# A minibinder against an anti-sigma factor antagonist

The target, an anti-sigma factor antagonist from Actinomycetota: MHVRGGNIDVDTRSTCYGGAAQEGGQACMEIIKKAVGETPVIEVHGQIDLSNCYKLHEAINEEIEKGNYFMVVNLHKISYIDSSCLGVLLGGLEKVKKKAGALAVVGNPLVDRVLTLTGLTRIFPFHSTVNDAIANLKKIKSKD

The starting binder, 80 residues long: MSDEERLARIQREQREIKREIERRGLEGDPQFPYNYEFNWKYFTKYYKEGKITLEQLLNFLEMHVNDFRKKLREHDERNQ

Predicted structure:
Amino acid sequence: MHVRGGNIDVDTRSTCYGGAAQEGGQACMEIIKKAVGETPVIEVHGQIDLSNCYKLHEAINEEIEKGNYFMVVNLHKISYIDSSCLGVLLGGLEKVKKKAGALAVVGNPLVDRVLTLTGLTRIFPFHSTVNDAIANLKKIKSKD
Amino acid sequence: MSDEERLARIQREQREIKREIERRGLEGDPQFPYNYEFNWKYFTKYYKEGKITLEQLLNFLEMHVNDFRKKLREHDERNQ
Repeated sequence: MHVRGGNIDVDTRSTCYGGAAQEGGQACMEIIKKAVGETPVIEVHGQIDLSNCYKLHEAINEEIEKGNYFMVVNLHKISYIDSSCLGVLLGGLEKVKKKAGALAVVGNPLVDRVLTLTGLTRIFPFHSTVNDAIANLKKIKSKD
Repeated sequence: MSDEERLARIQREQREIKREIERRGLEGDPQFPYNYEFNWKYFTKYYKEGKITLEQLLNFLEMHVNDFRKKLREHDERNQ
């Protein structure tokens, strides 16, 4: 037994125990906001679908409300993604583009496949690492 | 299946999903949000602008319909 008082100190991560409750339950997702230099990075862990995609929508909008129009959404640790997440990403992208900004996506093989099947690899600045995404955003920002 | 047959099936399923969401009273449920018409709008726009192919548009639309059907099925299982 490994349970101690305070040993489940993951409130900052919103971790779901019992693994990903993929059958008969709701998807488990955690959003971790951080920054690399001046660039916000919204990192998403777990499974994102219709029932929880509003949390990512809120996270993106919060950065936009702060005046942050260049950001990274890091999906590297996503184990499941559906069409609702694509809608959230597109909405965020179109919103920052109106402010001459950019929203870059970091993916994984699962995310890459979904973006390829739907053609979104040509719509998003899409990268395999956060460092590449940030470098791309800095390049876009400096042209202004 | 032809692209026309795929699209016709997708449109039929979309109408069925919309009716079922309304029948269940889920339009305003915060745990059943969707931007269904928003996603449709942008993908249609990108197709018309030549940024995505017809196949890519149809792949998205089928995925979107399937995702909502899955969610309705999960809603049934939770409420049984």

All structures and binding outcomes described here were computed, not measured.

## The site

The target offered a largely hydrophobic, helical patch formed by L86, L90, V114, T118, L120 and I123. Target E94 bordered it on one side, while target D82 and S83 lay on another, near the loop residues D49, L50 and Y80.

From the binder's helix 2, Y42, F43 and Y46 gathered around target L90. From helix 3, F60 and M63 covered the stretch between target S83 and T118, with the binder's Q56 and N59 at one end and its D67, F68, K70 and K71 at the other. Each design added mutations to the running best, initially this starting binder.

## The hydrophobic patch and its borders

With F32L+F60T+M63T+H64L, the binder was predicted to rank far below the running best. F60 had rested against target S83, L86 and T118, and M63 against target D82, S83 and V114, but the short threonines hardly reached this surface. L64 gave up the histidine's hydrogen bond to target S83, and position 32 made no lasting contact either way. Poorer filling of the patch probably drove the loss, although no mutation was tested alone.

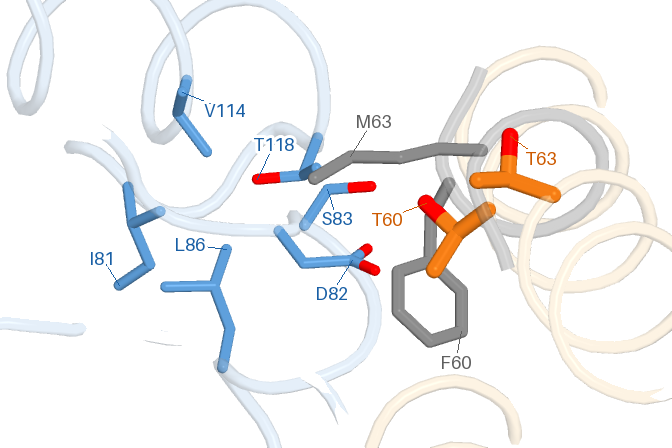
M63T and F60T near target S83, L86, V114 and T118, with old side chains gray, new ones orange and target residues blue. Throughout, dashed lines are the polar contacts of just the one model drawn; the text goes by what most predictions agree on, which may be fewer bonds.

For F38L+Y46R+F60Y+E74K, the computed verdict was strongly destabilizing for binding. The binder could not be placed reliably, so its new contacts were unknown. Y46 had lain against target L90 and I123 while hydrogen-bonding to target E94. A charge there, or an added hydroxyl on F60, may have suited the hydrophobic surface poorly. F38 and E74 had offered little contact to lose.

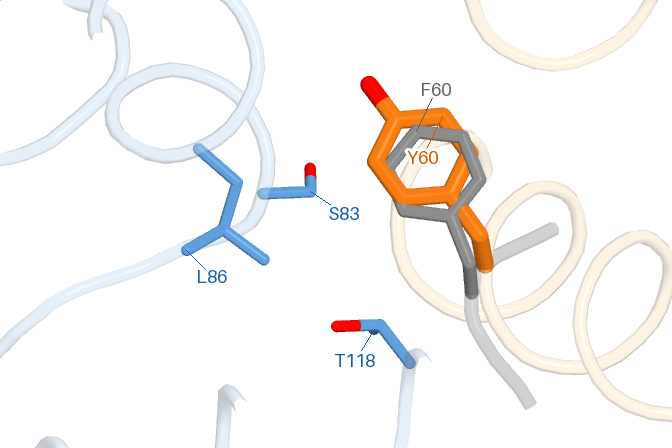
F60Y with target S83, L86 and T118.

Introducing Y42K+K70R left the predicted affinity about the same. K42 exchanged the tyrosine's packing against target L90 and E94 for a salt bridge to that glutamate, which lost its hydrogen bond from binder Y46. R70 kept the hydrogen bond to target Y80 and added a salt bridge to target D82. Gains and losses may have cancelled, and exposed ion pairs often contribute little because water competes for both partners.

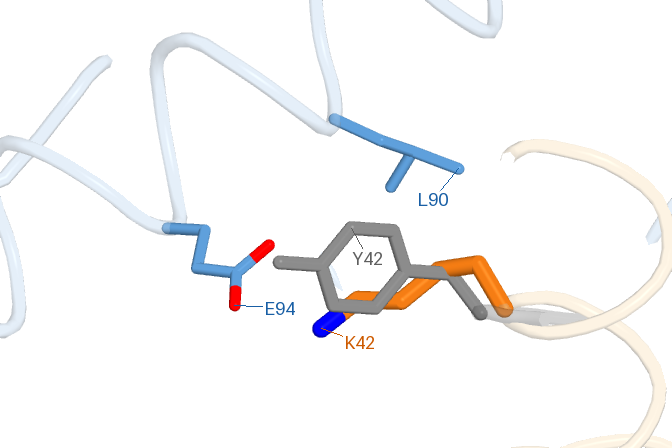
Y42K with target L90 and E94.

In comparison to the running best, the binder carrying P33D+Y34N+K51F+F60M showed essentially no change in modelled affinity. It settled in a shifted position, with M60 against target L90, T118 and L120, away from target S83 and L86. F51 met target L90, L93 and E94 instead of I123. D33 lost the proline's contact with target L50, and position 34 stayed uninvolved. Methionine, long and flexible, seemed an adequate hydrophobic substitute in this company.

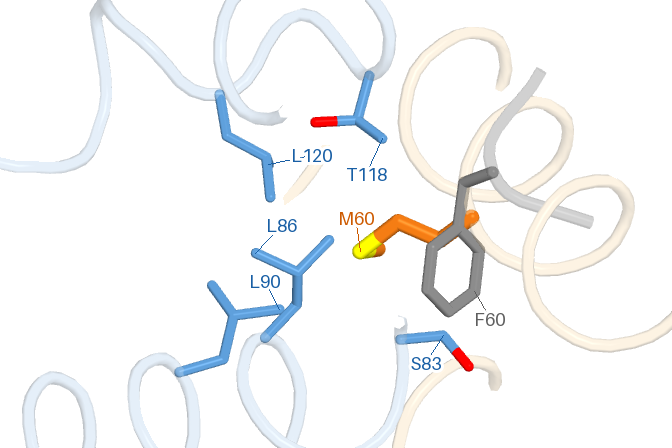
F60M with target S83, L86, L90, T118 and L120.

## The periphery and the centre

With Q31N+N35D, the binder likely ranked alongside the running best. Q31 had only brushed target Q26 and S51, and the shorter asparagine made no persistent contact. Position 35 had none before or after, so these loop mutations had little to disturb.

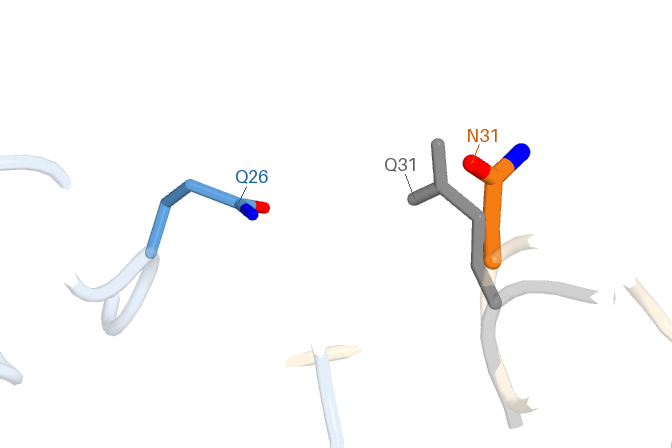
Q31N with target Q26.

The mutations F38A+E77M were computed to be neutral for binding. Alanine removed a ring that had merely grazed target G87 and G91, and position 77 remained out of contact. The hydrogen bond from binder K70 to target Y80 also disappeared, suggesting that neither it nor the ring was essential.

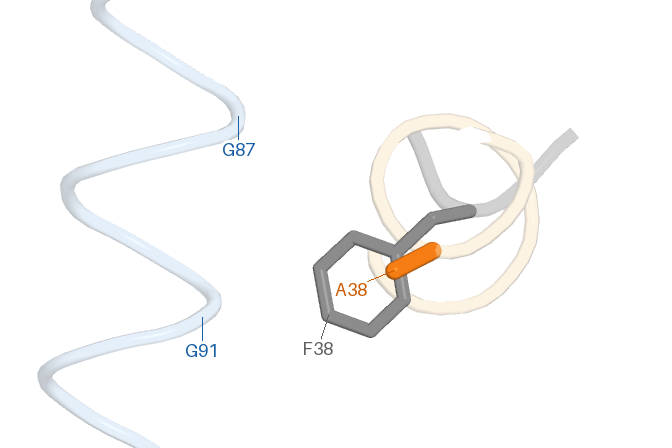
F38A with target G87 and G91.

Introducing P33F+Y34E+F60L+E77Q sharply lowered the predicted affinity. Of the phenylalanine's partners, L60 retained only target T118, and binder F43 lost its hold on target T118 and L120. F33 gave up the contact with target L50, while positions 34 and 77 remained disengaged. Leucine may have lacked the reach to span the patch, though the loop mutations could have shared the blame.

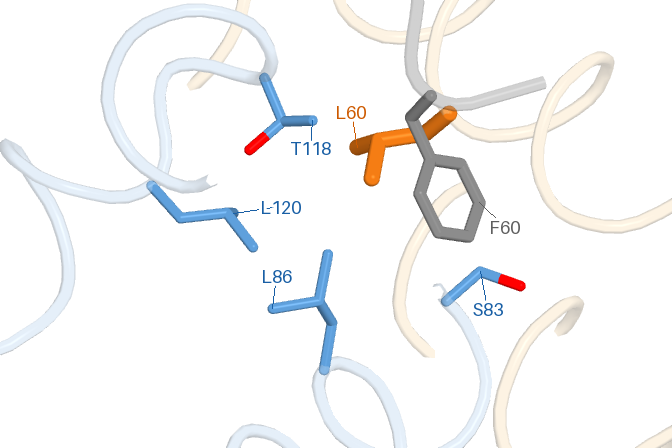
F60L with target S83, L86, T118 and L120.

Compared with the running best, the E74T+E77L design showed no real change in expected affinity. Neither glutamate had engaged the target steadily. T74 just skimmed target G25, and L77 found no partner. Once again, binder K70 lost its hydrogen bond to target Y80 at no evident cost.

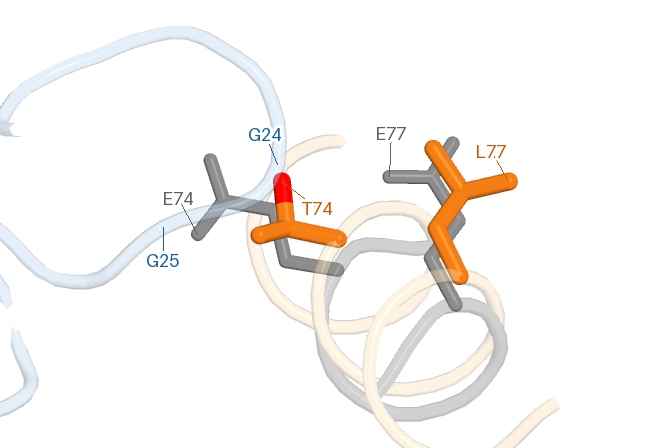
E74T and E77L with target G24 and G25.

## Helix 3 opposite target D82 and S83

With F32L+K45I+K51R+M63D, the binder fell far below the running best in the predictions. No dependable arrangement of the complex emerged. M63 had lain against target D82, S83 and V114, so aspartate would have replaced hydrophobic bulk with a negative charge beside another. That was a plausible cause, but it could not be separated from the other mutations, including that of K51, which had touched target I123.

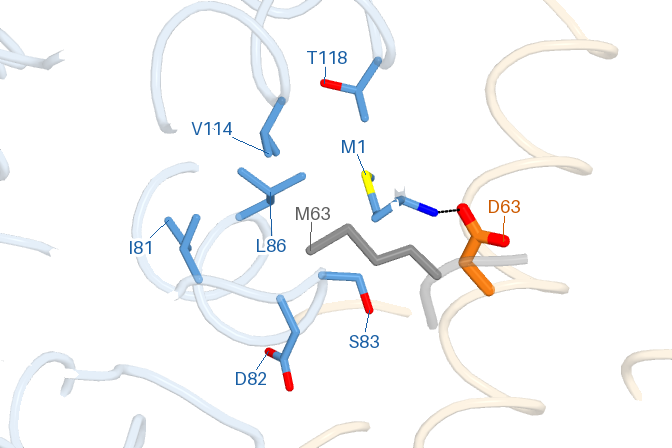
M63D with target D82, S83, L86 and V114.

For Q31D+D67K, the modelled verdict was a severe destabilization of binding. D67 had sat close to the like charge of target D82, and lysine turned that apparent repulsion into a salt bridge while hydrogen-bonding to target S83 and S84. However, the aspartate's bond to the backbone of target S83 was gone, as were the contacts of binder K70 with target Y80 and binder K71 with target L50. Position 31 remained marginal. Aspartate can accept a hydrogen bond from a backbone amide at the start of a helix, which lysine cannot, and this fit may have mattered more than charge.

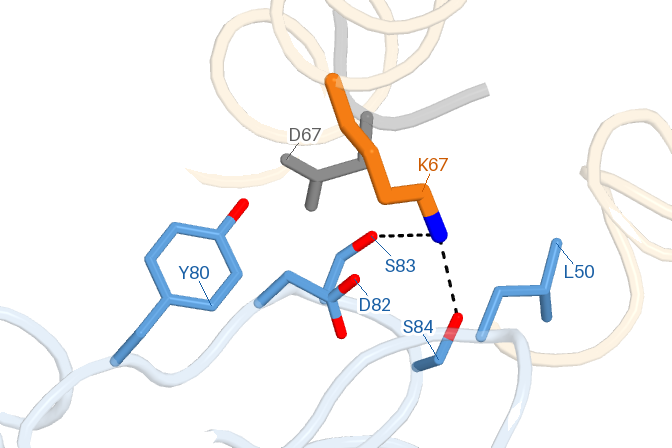
D67K with target Y80, D82, S83 and S84.

## The rims near target L117 and E94

Introducing F38G+Q56N raised the predicted affinity. Like glutamine, N56 lay against target T118 and G119, but it also hydrogen-bonded to the backbone of target L117 and to target R122. Binder I52 gained contact with target I123, whereas G38 lost the ring's faint contacts and K70 released target Y80. The shorter amide probably sat better against the end of the target helix, although a contribution from G38 could not be excluded. This design became the running best, and both mutations were carried forward.

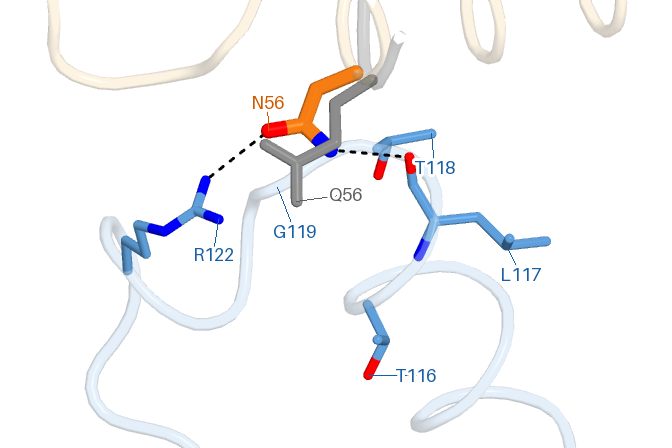
Q56N with target L117, T118, G119 and R122.

In comparison to that running best, the binder carrying Y42L+K45R+H64Q+F68I showed a gain in computed affinity. L42 kept the contacts with target L90 and E94 but not G91. R45 preserved a salt bridge to target E94 that K45 had by then formed, Q64 stayed against target S83, and I68 drew back from target L50. Elsewhere, binder Y34 gained target C53, while F43 lost target T118 and I52 lost target I123. These exchanges did not clearly explain the improvement. All four mutations passed into the new running best.

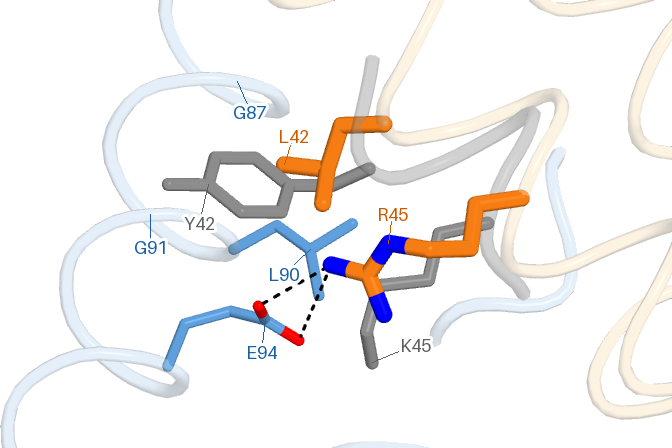
Y42L and K45R with target L90, G91 and E94.

## The helical face and the adjoining loop

With N39L+F43Y+E55Y+D67G, the binder was expected to rank far below the running best. L39 settled against target G87, Y43 traded contact with target L86 for packing and a backbone hydrogen bond at target T118, and position 55 still only grazed target L117. Glycine erased all that D67 had done at target D82 and S83, and may also have loosened helix 3. This again pointed to D67, though the hydroxyl of Y43 could also have been costly to bury.

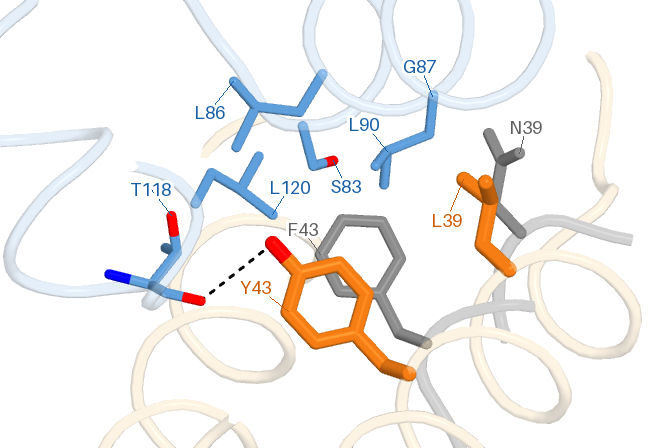
F43Y and N39L with target L86, G87, L90, T118 and L120.

The combination F43N+I52Q+M63H+I68V was predicted to be heavily destabilizing for binding. F43 had covered target L86, L90 and L120, a surface that N43 scarcely reached. H63 kept only a trace of contact with target S83, and binder F60 lost that serine too. Q52 gained a hydrogen bond to the backbone of target T118, and position 68 remained marginal. The new polar bond apparently could not repay the lost hydrophobic packing.

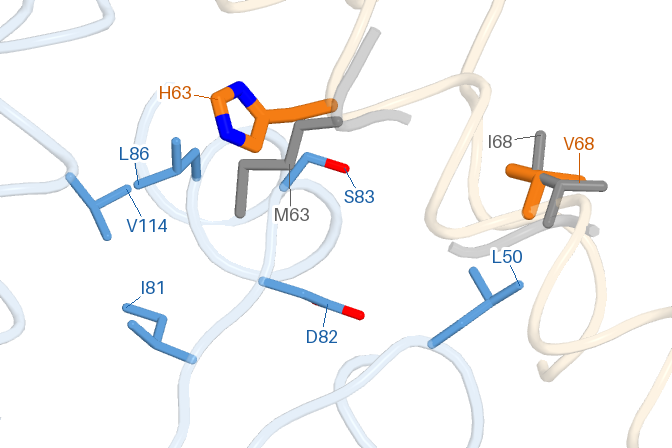
M63H and I68V with target L50, D82, S83, L86 and V114.

Introducing Q31K+F32Y kept the modelled affinity roughly level. K31 lay against target Y54, whereas glutamine had brushed target S51, and Y32 lost a faint contact with target L50. This part of the binder's loop again seemed tolerant of change.

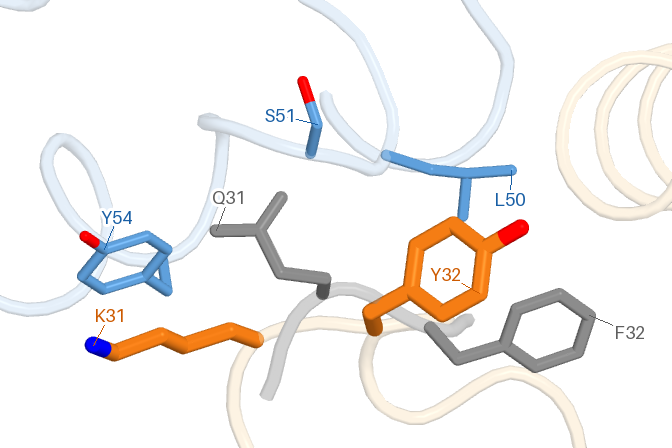
Q31K and F32Y with target L50, S51 and Y54.

Against the running best, the binder carrying F43M+E55D+F60W+I68V showed a loss of predicted affinity. W60 kept the phenylalanine's partners, but M43 held only target L90 and L120, letting go of L86. D55 and V68 lost marginal contacts, and binder Y34 parted from target C53 and H57. Thinner packing at position 43 or the detached loop may have been responsible, and the bulk of tryptophan could not be judged separately.

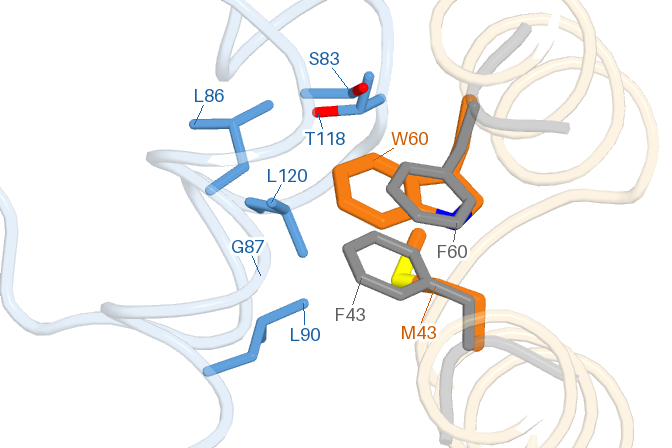
F60W and F43M with target S83, L86, L90, T118 and L120.

## The interface as a whole

The best design overall carried F38G+Y42L+K45R+Q56N+H64Q+F68I. It was predicted to bind better than the starting binder, and its interface was modelled with confidence.

Its sequence: MSDEERLARIQREQREIKREIERRGLEGDPQFPYNYEGNWKLFTRYYKEGKITLENLLNFLEMQVNDIRKKLREHDERNQ

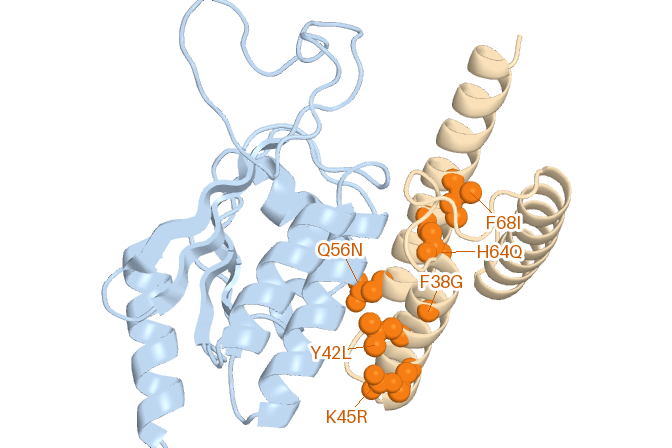
The whole final complex, with the target pale blue, the binder pale orange and side chains that differ from the start as orange spheres.

The predictions favored large hydrophobic side chains at binder positions 43, 60 and 63, covering target L86, L90, V114, T118 and L120. F43, F60 and M63 filled these roles, and methionine was tolerated at 60 in one shifted complex. Beside them, binder Y46 combined ring packing with a hydrogen bond to target E94.

Around this centre, the predictions favored short polar side chains that met the target's backbone: binder N56 and N59 at target L117, and binder D67 at target S83, despite the nearby negative charge. The best design also set L42 against target L90, R45 against target E94 and Y34 against target C53, H57 and V88, though their separate contributions were not established. Binder positions 31, 32, 35, 38, 74 and 77 accepted substitutions.

The choices to avoid, each seen only alongside other mutations, were small or polar residues at 43, 60 and 63, leucine or tyrosine at 60, tyrosine or methionine at 43, arginine at 46, and replacement of D67. Added salt bridges did not by themselves signal better predicted binding, which appeared to depend more on a well-filled hydrophobic patch bordered by hydrogen bonds to the target's backbone.